# Designing a minibinder against the cold shock-like protein CspE

How can a small helical protein cover exposed aromatic rings while accommodating the charged and polar groups around them? That is the problem posed by this site on CspE, from Portunus trituberculatus.

Target sequence: MSSPTHHTGLVKWYNIKAGYGFIHDQQTGDDVFVHAAGLTRSLKENPPREGEELLLNIRESNKGPEARNVARTLEPSLPPQRAPPKTYEGRCRMMTKITLTA

Starting binder, 71 residues: SEKEVRRRLIDIAEFGFELIIEVGEERQAKEIINIARRRMKREAKNYPSLMKLVKRLVKNLKLLKRKLFNQ

The predicted pose of the binder on its target:
């Protein structure tokens, strides 16, 4: 059943206004960031609820792991869709002052 | 290497700052801080010299939360 890139997780919380949340990854024990862009369409329309079990892949980045291709366990697999990418580049520079005091 | 771990700690903290600014709820901001702290401690476990940096970054995240929510 499990592939090396396929994890299951329990939703800790998802903030609809902010467009992100965290999922407790059952394979690693970590809390993993999830952005709305990483959700399947049905989860975008009916957002994840606290405690819900979901399927996810892990994308590693300099900012840590991120959940991608997040889907409900009973949903059929959808063909790949290309959502517009979201970027966060501009906000990182605004925080340089705080990082330097560290 | 220690240099790579130090960079990762700073990246974790910077991401935490971005998330706290946008989340709009103090309880979730507190959870973001706890997640970032745990991750930073894990990254630094083989480099005890970096624990002072971890503590400072966590303090800065807590200060940001306080300024945003405790007016």
């Amino acid at each position: 059943m499990s592939s090396p890139t396929h994890h299951t997780g329990l939703v800790k919380w998802y903030n609809i206004k902010a467009g992100y949340g965290f999922i407790h990854d059952q394979q690693t024990g970590d809390d993993v960031f999830v952005h709305a862009a990483g959700l399947t369409r049905s989860l975008k329309e009916n957002p994840p609820r606290e405690g819900e079990e979901l399927l996810l892949n892990i994308r590693e980045s300099n900012k840590g792991p991120e959940a991608r291709n997040v889907a409900r366990t009973l949903e059929p697999s959808l063909p790949p869709q290309r959502a517009p990418p979201k970027t966060y580049e501009g906000r990182c520079r605004m925080m340089t002052k705080i990082t330097l005091t560290a | 290497s220690e240099k790579e771990v130090r960079r990762r700690l700073i990246d974790i903290a910077e991401f935490g700052f971005e998330l706290i600014i946008e989340v709009g709820e103090e309880r979730q901001a507190k959870e973001i801080i706890n997640i970032a702290r745990r991750r930073m401690k894990r990254e630094a476990k083989n480099y005890p010299s970096l624990m002072k940096l971890v503590k400072r970054l966590v303090k800065n995240l807590k200060l940001l939360k306080r300024k945003l929510f405790n007016q």

The target's strands present Trp13, Tyr20, Phe22 and Phe33, alongside Lys12, Asn15, Asp30 and Asp31. All structures and outcomes here are computed, with each mutation's effect deduced from a predicted complex and never measured.

Mutations are always in the binder, and the partners named for them belong to the target. Each mutant is compared with the baseline, the best design so far, and its mutations are kept only if it improves on that design.

## Mutant 1

Problem: Glu25 grazes the target's Asn15, and Ile32 rests on Trp13. Is the target predicted to be bound less tightly after mutating glutamate 25 to aspartate and isoleucine 32 to tyrosine?

Solution: Yes, far less tightly. No reliable complex emerges, so contacts cannot tell us which mutation matters.

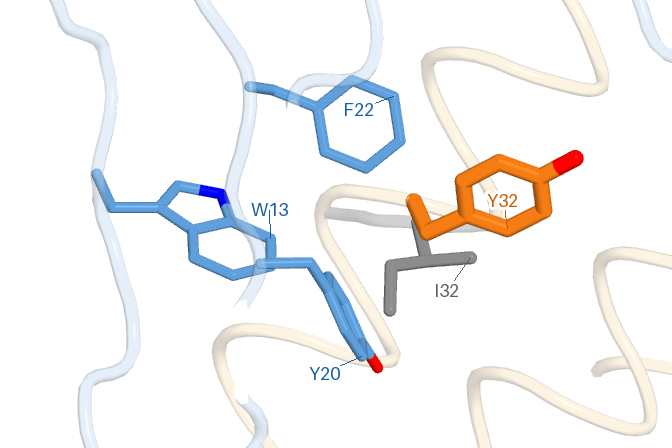
Isoleucine 32 to tyrosine on the baseline pose, with the old side chain gray, the new one orange and target Trp13, Tyr20 and Phe22 blue. Dashes in these pictures mark polar contacts in a single prediction; the discussion ignores those that don't recur across predictions.

## Mutant 2

Problem: Phe15 lies against the target's Phe33 and Lys63, Ile35 meets Phe22 and Asp31, and Arg56 has no stable partner. With phenylalanine 15 to leucine, isoleucine 35 to valine and arginine 56 to serine, would predicted binding be better or worse?

Solution: Much worse, with no dependable pose. Shrinking two hydrophobic side chains may leave the aromatic surface poorly covered.

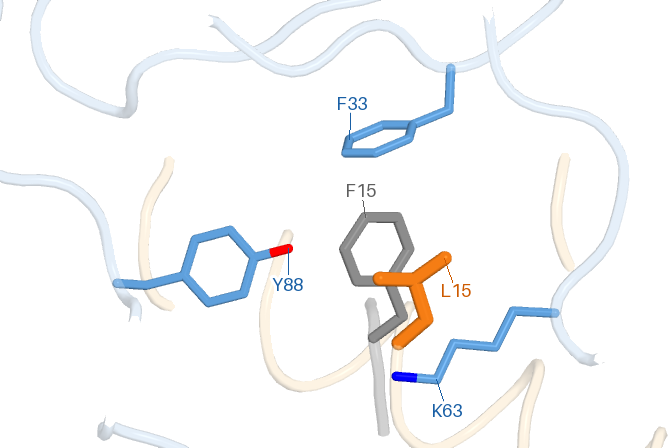
Phenylalanine 15 to leucine, with target Phe33, Lys63 and Tyr88.

## Mutant 3

Problem: Gln28 touches the target's Trp13 and hydrogen-bonds to Asn15, while Arg39 bonds to the Asp31 backbone and touches Pro65. Suppose we mutate glutamine 28 to leucine and arginine 39 to methionine. Is a poorer binder predicted?

Solution: Yes, far poorer, and its placement is uncertain. Neither new side chain can donate those hydrogen bonds, a plausible cause.

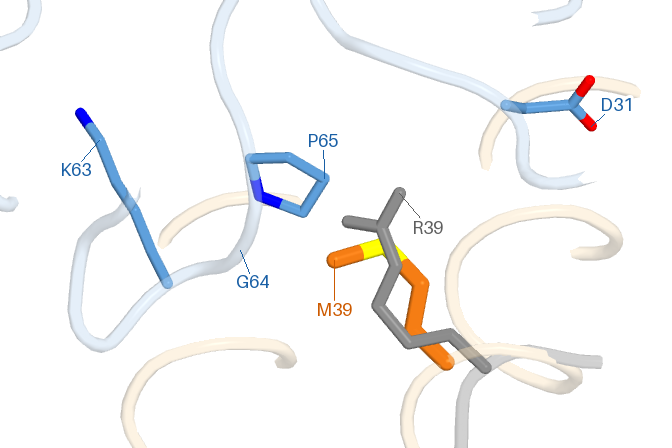
Arginine 39 to methionine, with target Asp31 and Pro65.

## Mutant 4

Problem: Asp11 touches the target's Asn62, and Arg42 forms a salt bridge with Asp30. Will modelled binding weaken after aspartate 11 to leucine and arginine 42 to tyrosine?

Solution: Yes, greatly. Leu11 still meets Asn62 and binder Ile12 gains Lys63, but Tyr42 finds no partner and binder Arg39 loses its backbone bond. Losing these polar links probably contributes.

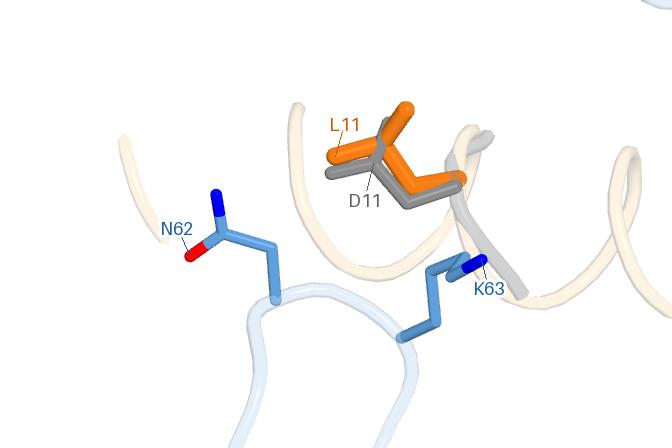
Aspartate 11 to leucine, with target Asn62 and Lys63.

## Mutant 5

Problem: Phe15 and Ile35 cover the target's Phe33 and Phe22, while Arg56 is unengaged. Would phenylalanine 15 to glutamate, isoleucine 35 to tyrosine and arginine 56 to leucine give better or worse predicted binding?

Solution: Far worse, without a trustworthy pose. A carboxylate is a poor cover for a ring, and tyrosine may crowd the space isoleucine fills.

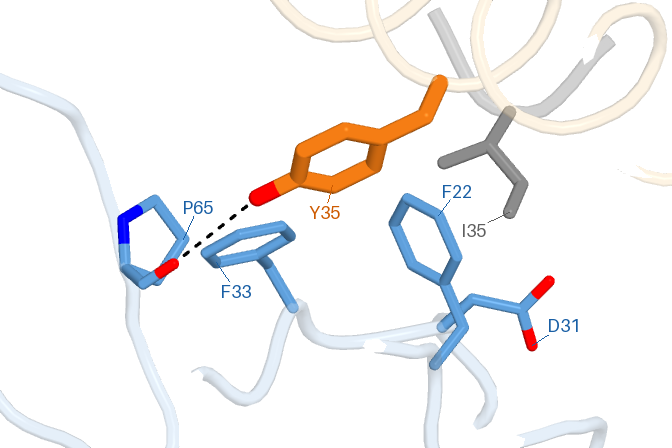
Isoleucine 35 to tyrosine, with target Phe22, Asp31 and Phe33.

## Mutant 6

Problem: Glu14 has no lasting contact, and Gln28 engages the target's Trp13 and Asn15. Suppose we introduce glutamate 14 to glycine and glutamine 28 to asparagine. Do we expect a poorer binder?

Solution: Yes, a poorer one is predicted. Asn28 keeps the same partners, so contacts do not explain it. Glycine may destabilize the first helix.

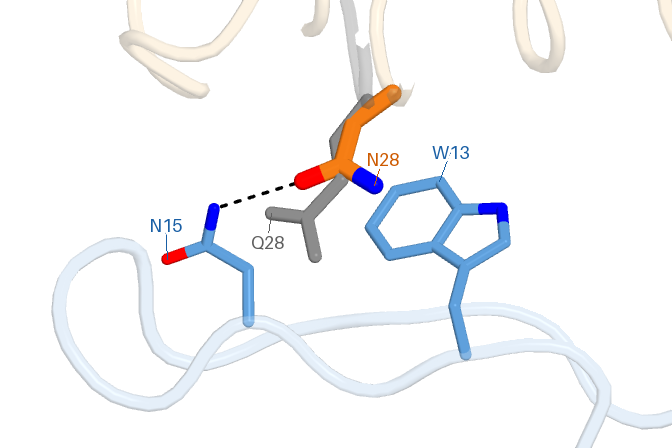
Glutamine 28 to asparagine, with target Trp13 and Asn15.

## Mutant 7

Problem: Asp11 touches the target's Asn62, Lys30 has no regular partner, and Arg42 pairs with Asp30. Is looser binding predicted after aspartate 11 to alanine, lysine 30 to arginine and arginine 42 to lysine?

Solution: No, tighter, and all three mutations enter the baseline. Ala11 touches Asn62 and Lys63, binder Ile12 also reaches Lys63, and Lys42 keeps the salt bridge. Small, helix-favoring alanine may suit this target loop, though its contribution is not isolated.

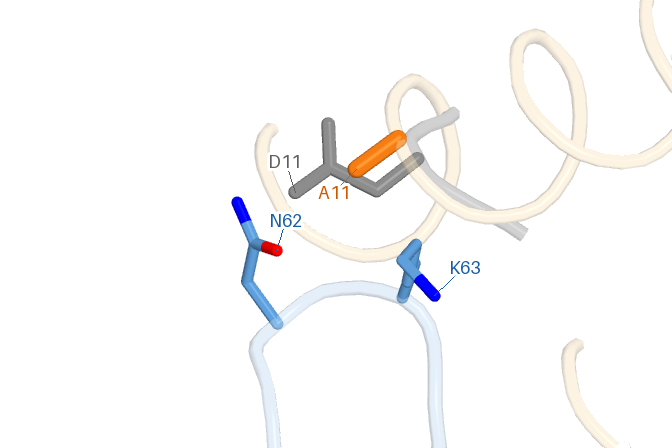
Aspartate 11 to alanine, with target Asn62 and Lys63.

## Mutant 8

Problem: Leu19 sits among the target's Tyr20, Phe22 and Phe33, with a backbone hydrogen bond to Tyr20, and Glu25 brushes Asn15. Would leucine 19 to tyrosine with glutamate 25 to aspartate bind better or worse in the prediction?

Solution: Much worse, with no credible complex. Tyrosine may not fit between the rings, but Asp25, shared with mutant 1, is also suspect.

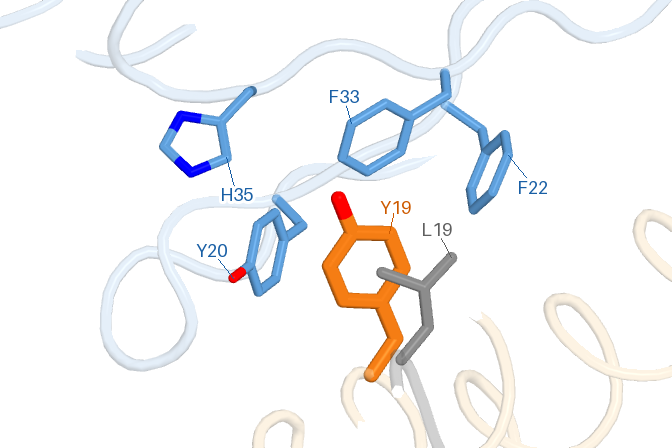
Leucine 19 to tyrosine, with target Tyr20, Phe22 and Phe33.

## Mutant 9

Problem: Phe15 and Leu19 share the target's Phe33, and Glu31 hydrogen-bonds to Trp13. Suppose phenylalanine 15 to glutamate, leucine 19 to valine and glutamate 31 to tyrosine are present. Is the modelled binder poorer?

Solution: Yes, by far, and no pose is convincing. Reduced hydrophobic cover and the missing carboxylate beside Trp13 could both matter.

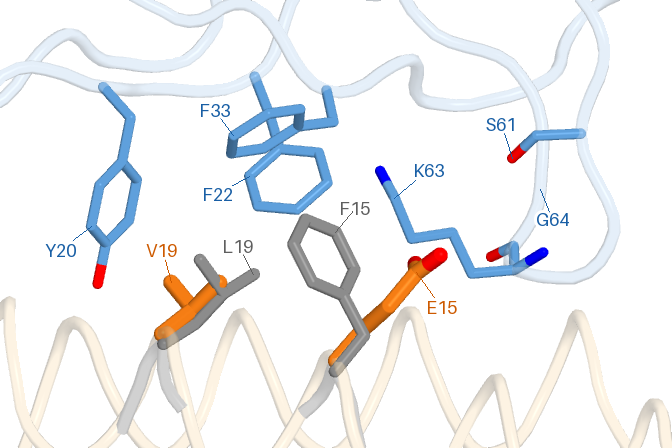
Phenylalanine 15 to glutamate and leucine 19 to valine on the baseline pose, with target Tyr20, Phe22 and Phe33.

## Mutant 10

Problem: Ala11 touches the target's Asn62 and Lys63. Val23 nestles against Trp13, Asn15 and Tyr20, with backbone hydrogen bonds to the latter two. Will predicted binding loosen after alanine 11 to glutamine and valine 23 to isoleucine?

Solution: Yes, it loosens. Gln11 only skims Asn62, binder Ile12 leaves Lys63, and Ile23 lacks the bond to Tyr20. Extra bulk may disturb the fit, although binder Ile32 gains Tyr20 and Arg39 bonds to the Lys63 backbone.

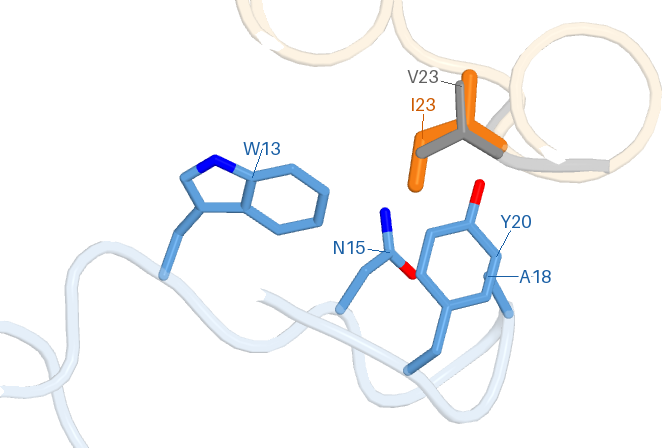
Valine 23 to isoleucine on the mutant's pose, with target Trp13, Asn15 and Tyr20.

## Mutant 11

Problem: Glu25 grazes the target's Asn15, while Arg39 now pairs with Glu60 and touches Pro65. Would glutamate 25 to glutamine and arginine 39 to glutamate make computed binding better or worse?

Solution: Far worse. Gln25 still grazes Asn15, but Glu39 merely brushes Gly64 and Pro65. Binder Glu22 gains packing on Tyr20 as Val23 loses its bond there. Reversing a charge near acidic target residues is the likeliest cause.

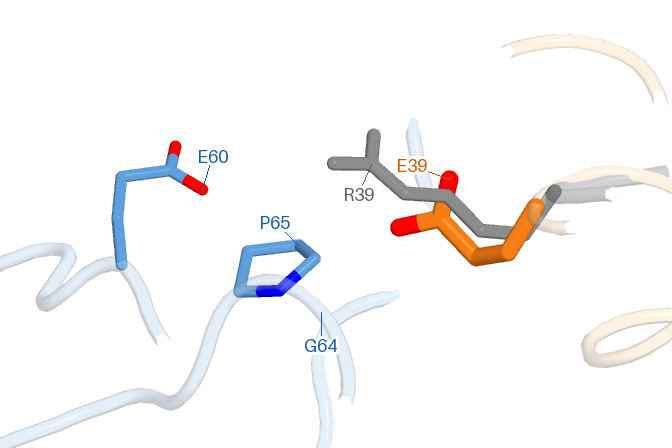
Arginine 39 to glutamate, with target Glu60, Gly64 and Pro65.

## Mutant 12

Problem: Glu22 skims the target's Ala18 and Tyr20, Glu25 skims Asn15, and Ile35 rests on Phe22 and Asp31. Suppose we mutate glutamate 22 to tyrosine, glutamate 25 to asparagine and isoleucine 35 to tryptophan. Is a poorer binder predicted?

Solution: Yes, much poorer, with no reliable placement. Tryptophan may be too large for the spot over Phe22.

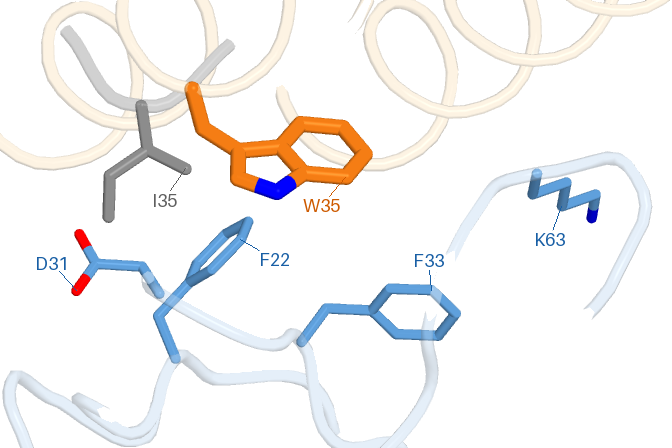
Isoleucine 35 to tryptophan, with target Phe22, Asp31 and Phe33.

## Mutant 13

Problem: Glu4 makes no steady contact, and Glu31 hydrogen-bonds to the target's Trp13. Is the target predicted to be held less tightly after glutamate 4 to arginine and glutamate 31 to aspartate?

Solution: No, more tightly, and both mutations join the baseline. Binder Asp31 keeps the Trp13 bond and adds a salt bridge with Lys12, while Arg4 stays unengaged. The pose shifts, and binder Glu14 now meets a target helix. The shorter acid may be better placed, though Arg4 could act indirectly.

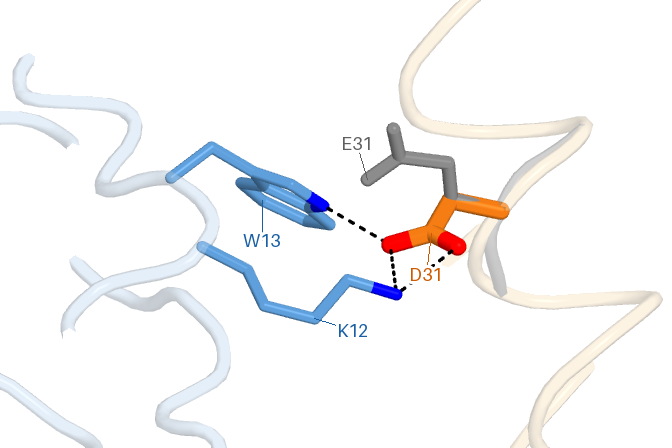
Glutamate 31 to aspartate on the mutant's pose, with target Lys12 and Trp13.

## Mutant 14

Problem: Leu19 and Ile35 flank the target's Phe22, and Arg39 engages the Asp31 backbone and Pro65. Would leucine 19 to valine, isoleucine 35 to leucine and arginine 39 to lysine improve or worsen predicted binding?

Solution: They worsen it greatly, leaving no dependable pose. Each swap preserves chemical class, which suggests that shape matters too.

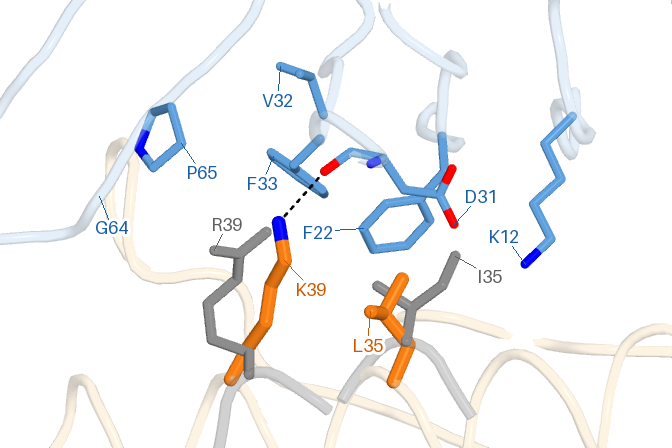
Arginine 39 to lysine and isoleucine 35 to leucine, with target Phe22, Asp31 and Pro65.

## Mutant 15

Problem: Leu19 spans the target's Tyr20, Phe22 and Phe33, Gln28 engages Trp13 and Asn15, and Leu57 touches Thr99. Suppose we introduce leucine 19 to valine, glutamine 28 to asparagine and leucine 57 to aspartate. Is modelled binding poorer?

Solution: Yes, far poorer. Asn28 keeps its partners, but Val19 reaches only Tyr20 and Asp57 disengages. The pose shifts, pulling binder Val23 off Tyr20. Lost hydrophobic packing probably outweighs new contacts made by binder Asp31, Ile32 and Arg39.

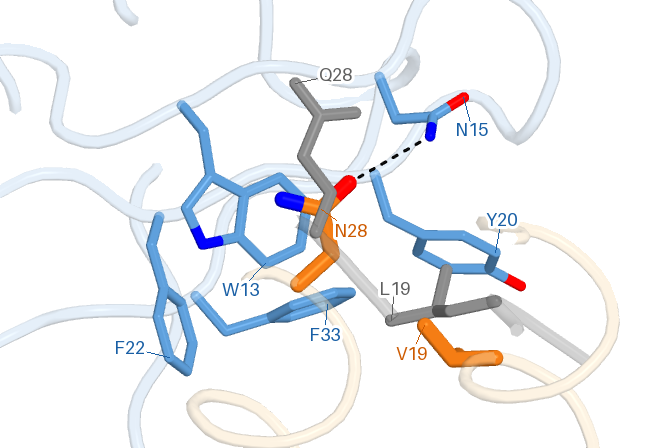
Leucine 19 to valine and glutamine 28 to asparagine, with target Trp13, Asn15, Tyr20, Phe22 and Phe33.

## Mutant 16

Problem: Ile32 touches the target's Trp13, and Arg56 now touches Ala102. Will predicted binding weaken after isoleucine 32 to tyrosine and arginine 56 to tyrosine?

Solution: No, it stays about equal, and the baseline stands. Tyr32 moves onto Phe22, and Tyr56 has no partner. Binder Leu19 loses Phe22, Phe33 and its backbone bond, while binder Glu22 bonds to Tyr20 and binder Asp31 packs against Trp13. Gains may offset losses. Tyr32 is tolerated here, which hints at Asp25 as the trouble in mutant 1, although the baselines differ.

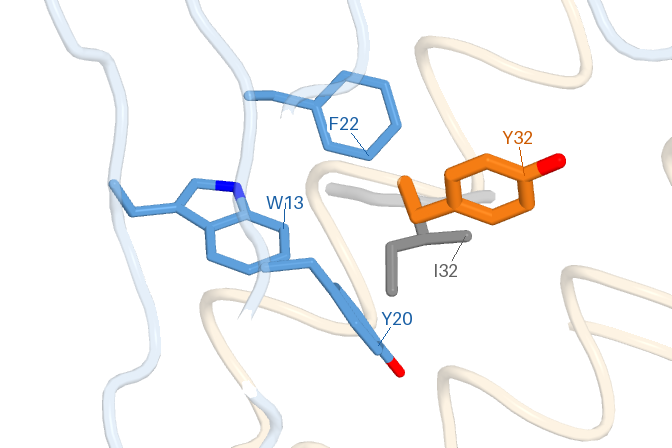
Isoleucine 32 to tyrosine, with target Trp13, Tyr20 and Phe22.

## Mutant 17

Problem: Glu14 lies against the target's Met95 and hydrogen-bonds to Thr96, Glu22 rests on Tyr20, and Asp31 links Lys12 and Trp13. Would glutamate 14 to asparagine, glutamate 22 to alanine and aspartate 31 to glutamate bind better or worse in the prediction?

Solution: Much worse. Asn14 disengages, Ala22 only brushes Ala18 and Tyr20, and Glu31 keeps Trp13 but not Lys12. The pose shifts, and binder Val23 loses its Tyr20 bond. Carboxylate placement seems to matter.

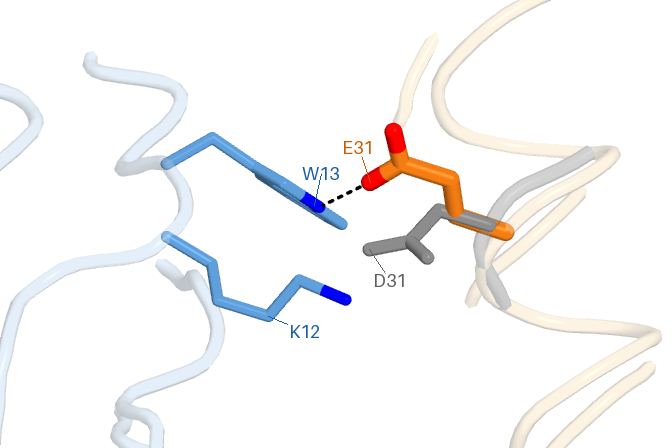
Aspartate 31 to glutamate, with target Lys12 and Trp13.

## Mutant 18

Problem: Glu14 meets the target's Met95 and Thr96, Phe15 meets Phe33, Lys63 and Tyr88, and Glu22 meets Tyr20. Suppose we mutate glutamate 14 to valine, phenylalanine 15 to aspartate and glutamate 22 to methionine. Is a poorer binder predicted?

Solution: Yes, far poorer, with no trustworthy complex. Valine's side chain cannot hydrogen-bond, and aspartate would put charge against aromatic rings, so either could be costly.

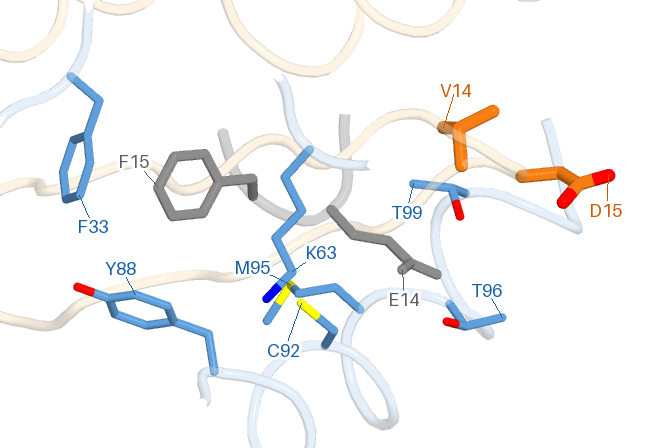
Glutamate 14 to valine and phenylalanine 15 to aspartate on the baseline pose, with target Phe33, Tyr88, Met95 and Thr96.

## Mutant 19

Problem: Phe15 contacts the target's Phe33, Lys63 and Tyr88, and Glu18 also leans on Tyr88. Will computed binding loosen after phenylalanine 15 to asparagine and glutamate 18 to aspartate?

Solution: Yes, greatly. Asn15 of the binder retains only Lys63, and Asp18 has no steady partner. Both side chains are probably too short to reach the rings.

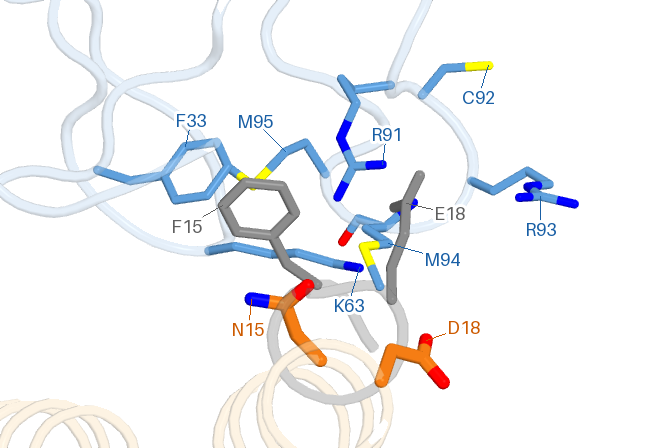
Phenylalanine 15 to asparagine and glutamate 18 to aspartate, with target Phe33, Lys63 and Met95.

## What this target wants

The best design is mutant 13, with a confidently modelled interface and far better predicted binding than the start. It carries Arg4, Ala11, Arg30, Asp31 and Lys42.

Final sequence: SEKRVRRRLIAIAEFGFELIIEVGEERQARDIINIARRRMKKEAKNYPSLMKLVKRLVKNLKLLKRKLFNQ

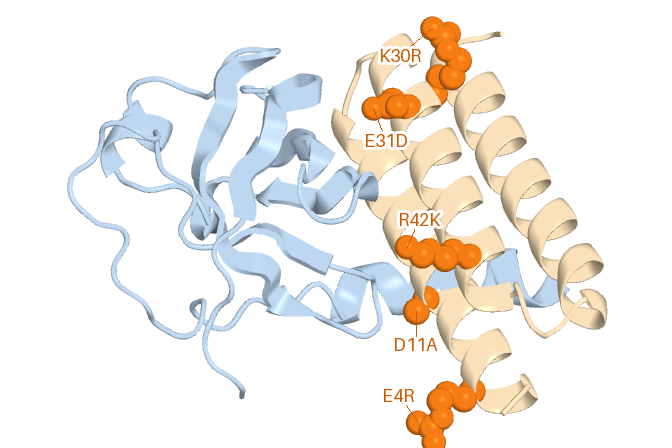
The final complex, with the target pale blue, the binder pale orange and side chains that differ from the start as orange spheres.

Because mutations always come in groups, preferences at single positions are inferences. The predictions favor a closely fitted hydrophobic center: binder Phe15, Leu19, Val23 and Ile35 over the target's Trp13, Tyr20, Phe22 and Phe33. Position 32 appears to accept isoleucine or tyrosine.

Around that center, they favor binder Asp31 beside target Lys12 and Trp13, Gln28 beside target Asn15, and positive Arg38, Arg39 and Lys42 facing the target's Asp30 and Asp31. Binder Glu14, Phe17 and Leu57 extend the interface onto the target's helical residues, while Glu18 and Glu22 rest on its Tyr88 and Tyr20.

The predictions argue against polar residues at binder position 15, reshaping 19 or 35, bulk at 11, and removing the positive charge at 39 or 42. Replacing Glu25 also warrants caution, since every mutant that does so fares far worse, even though this residue scarcely meets the target.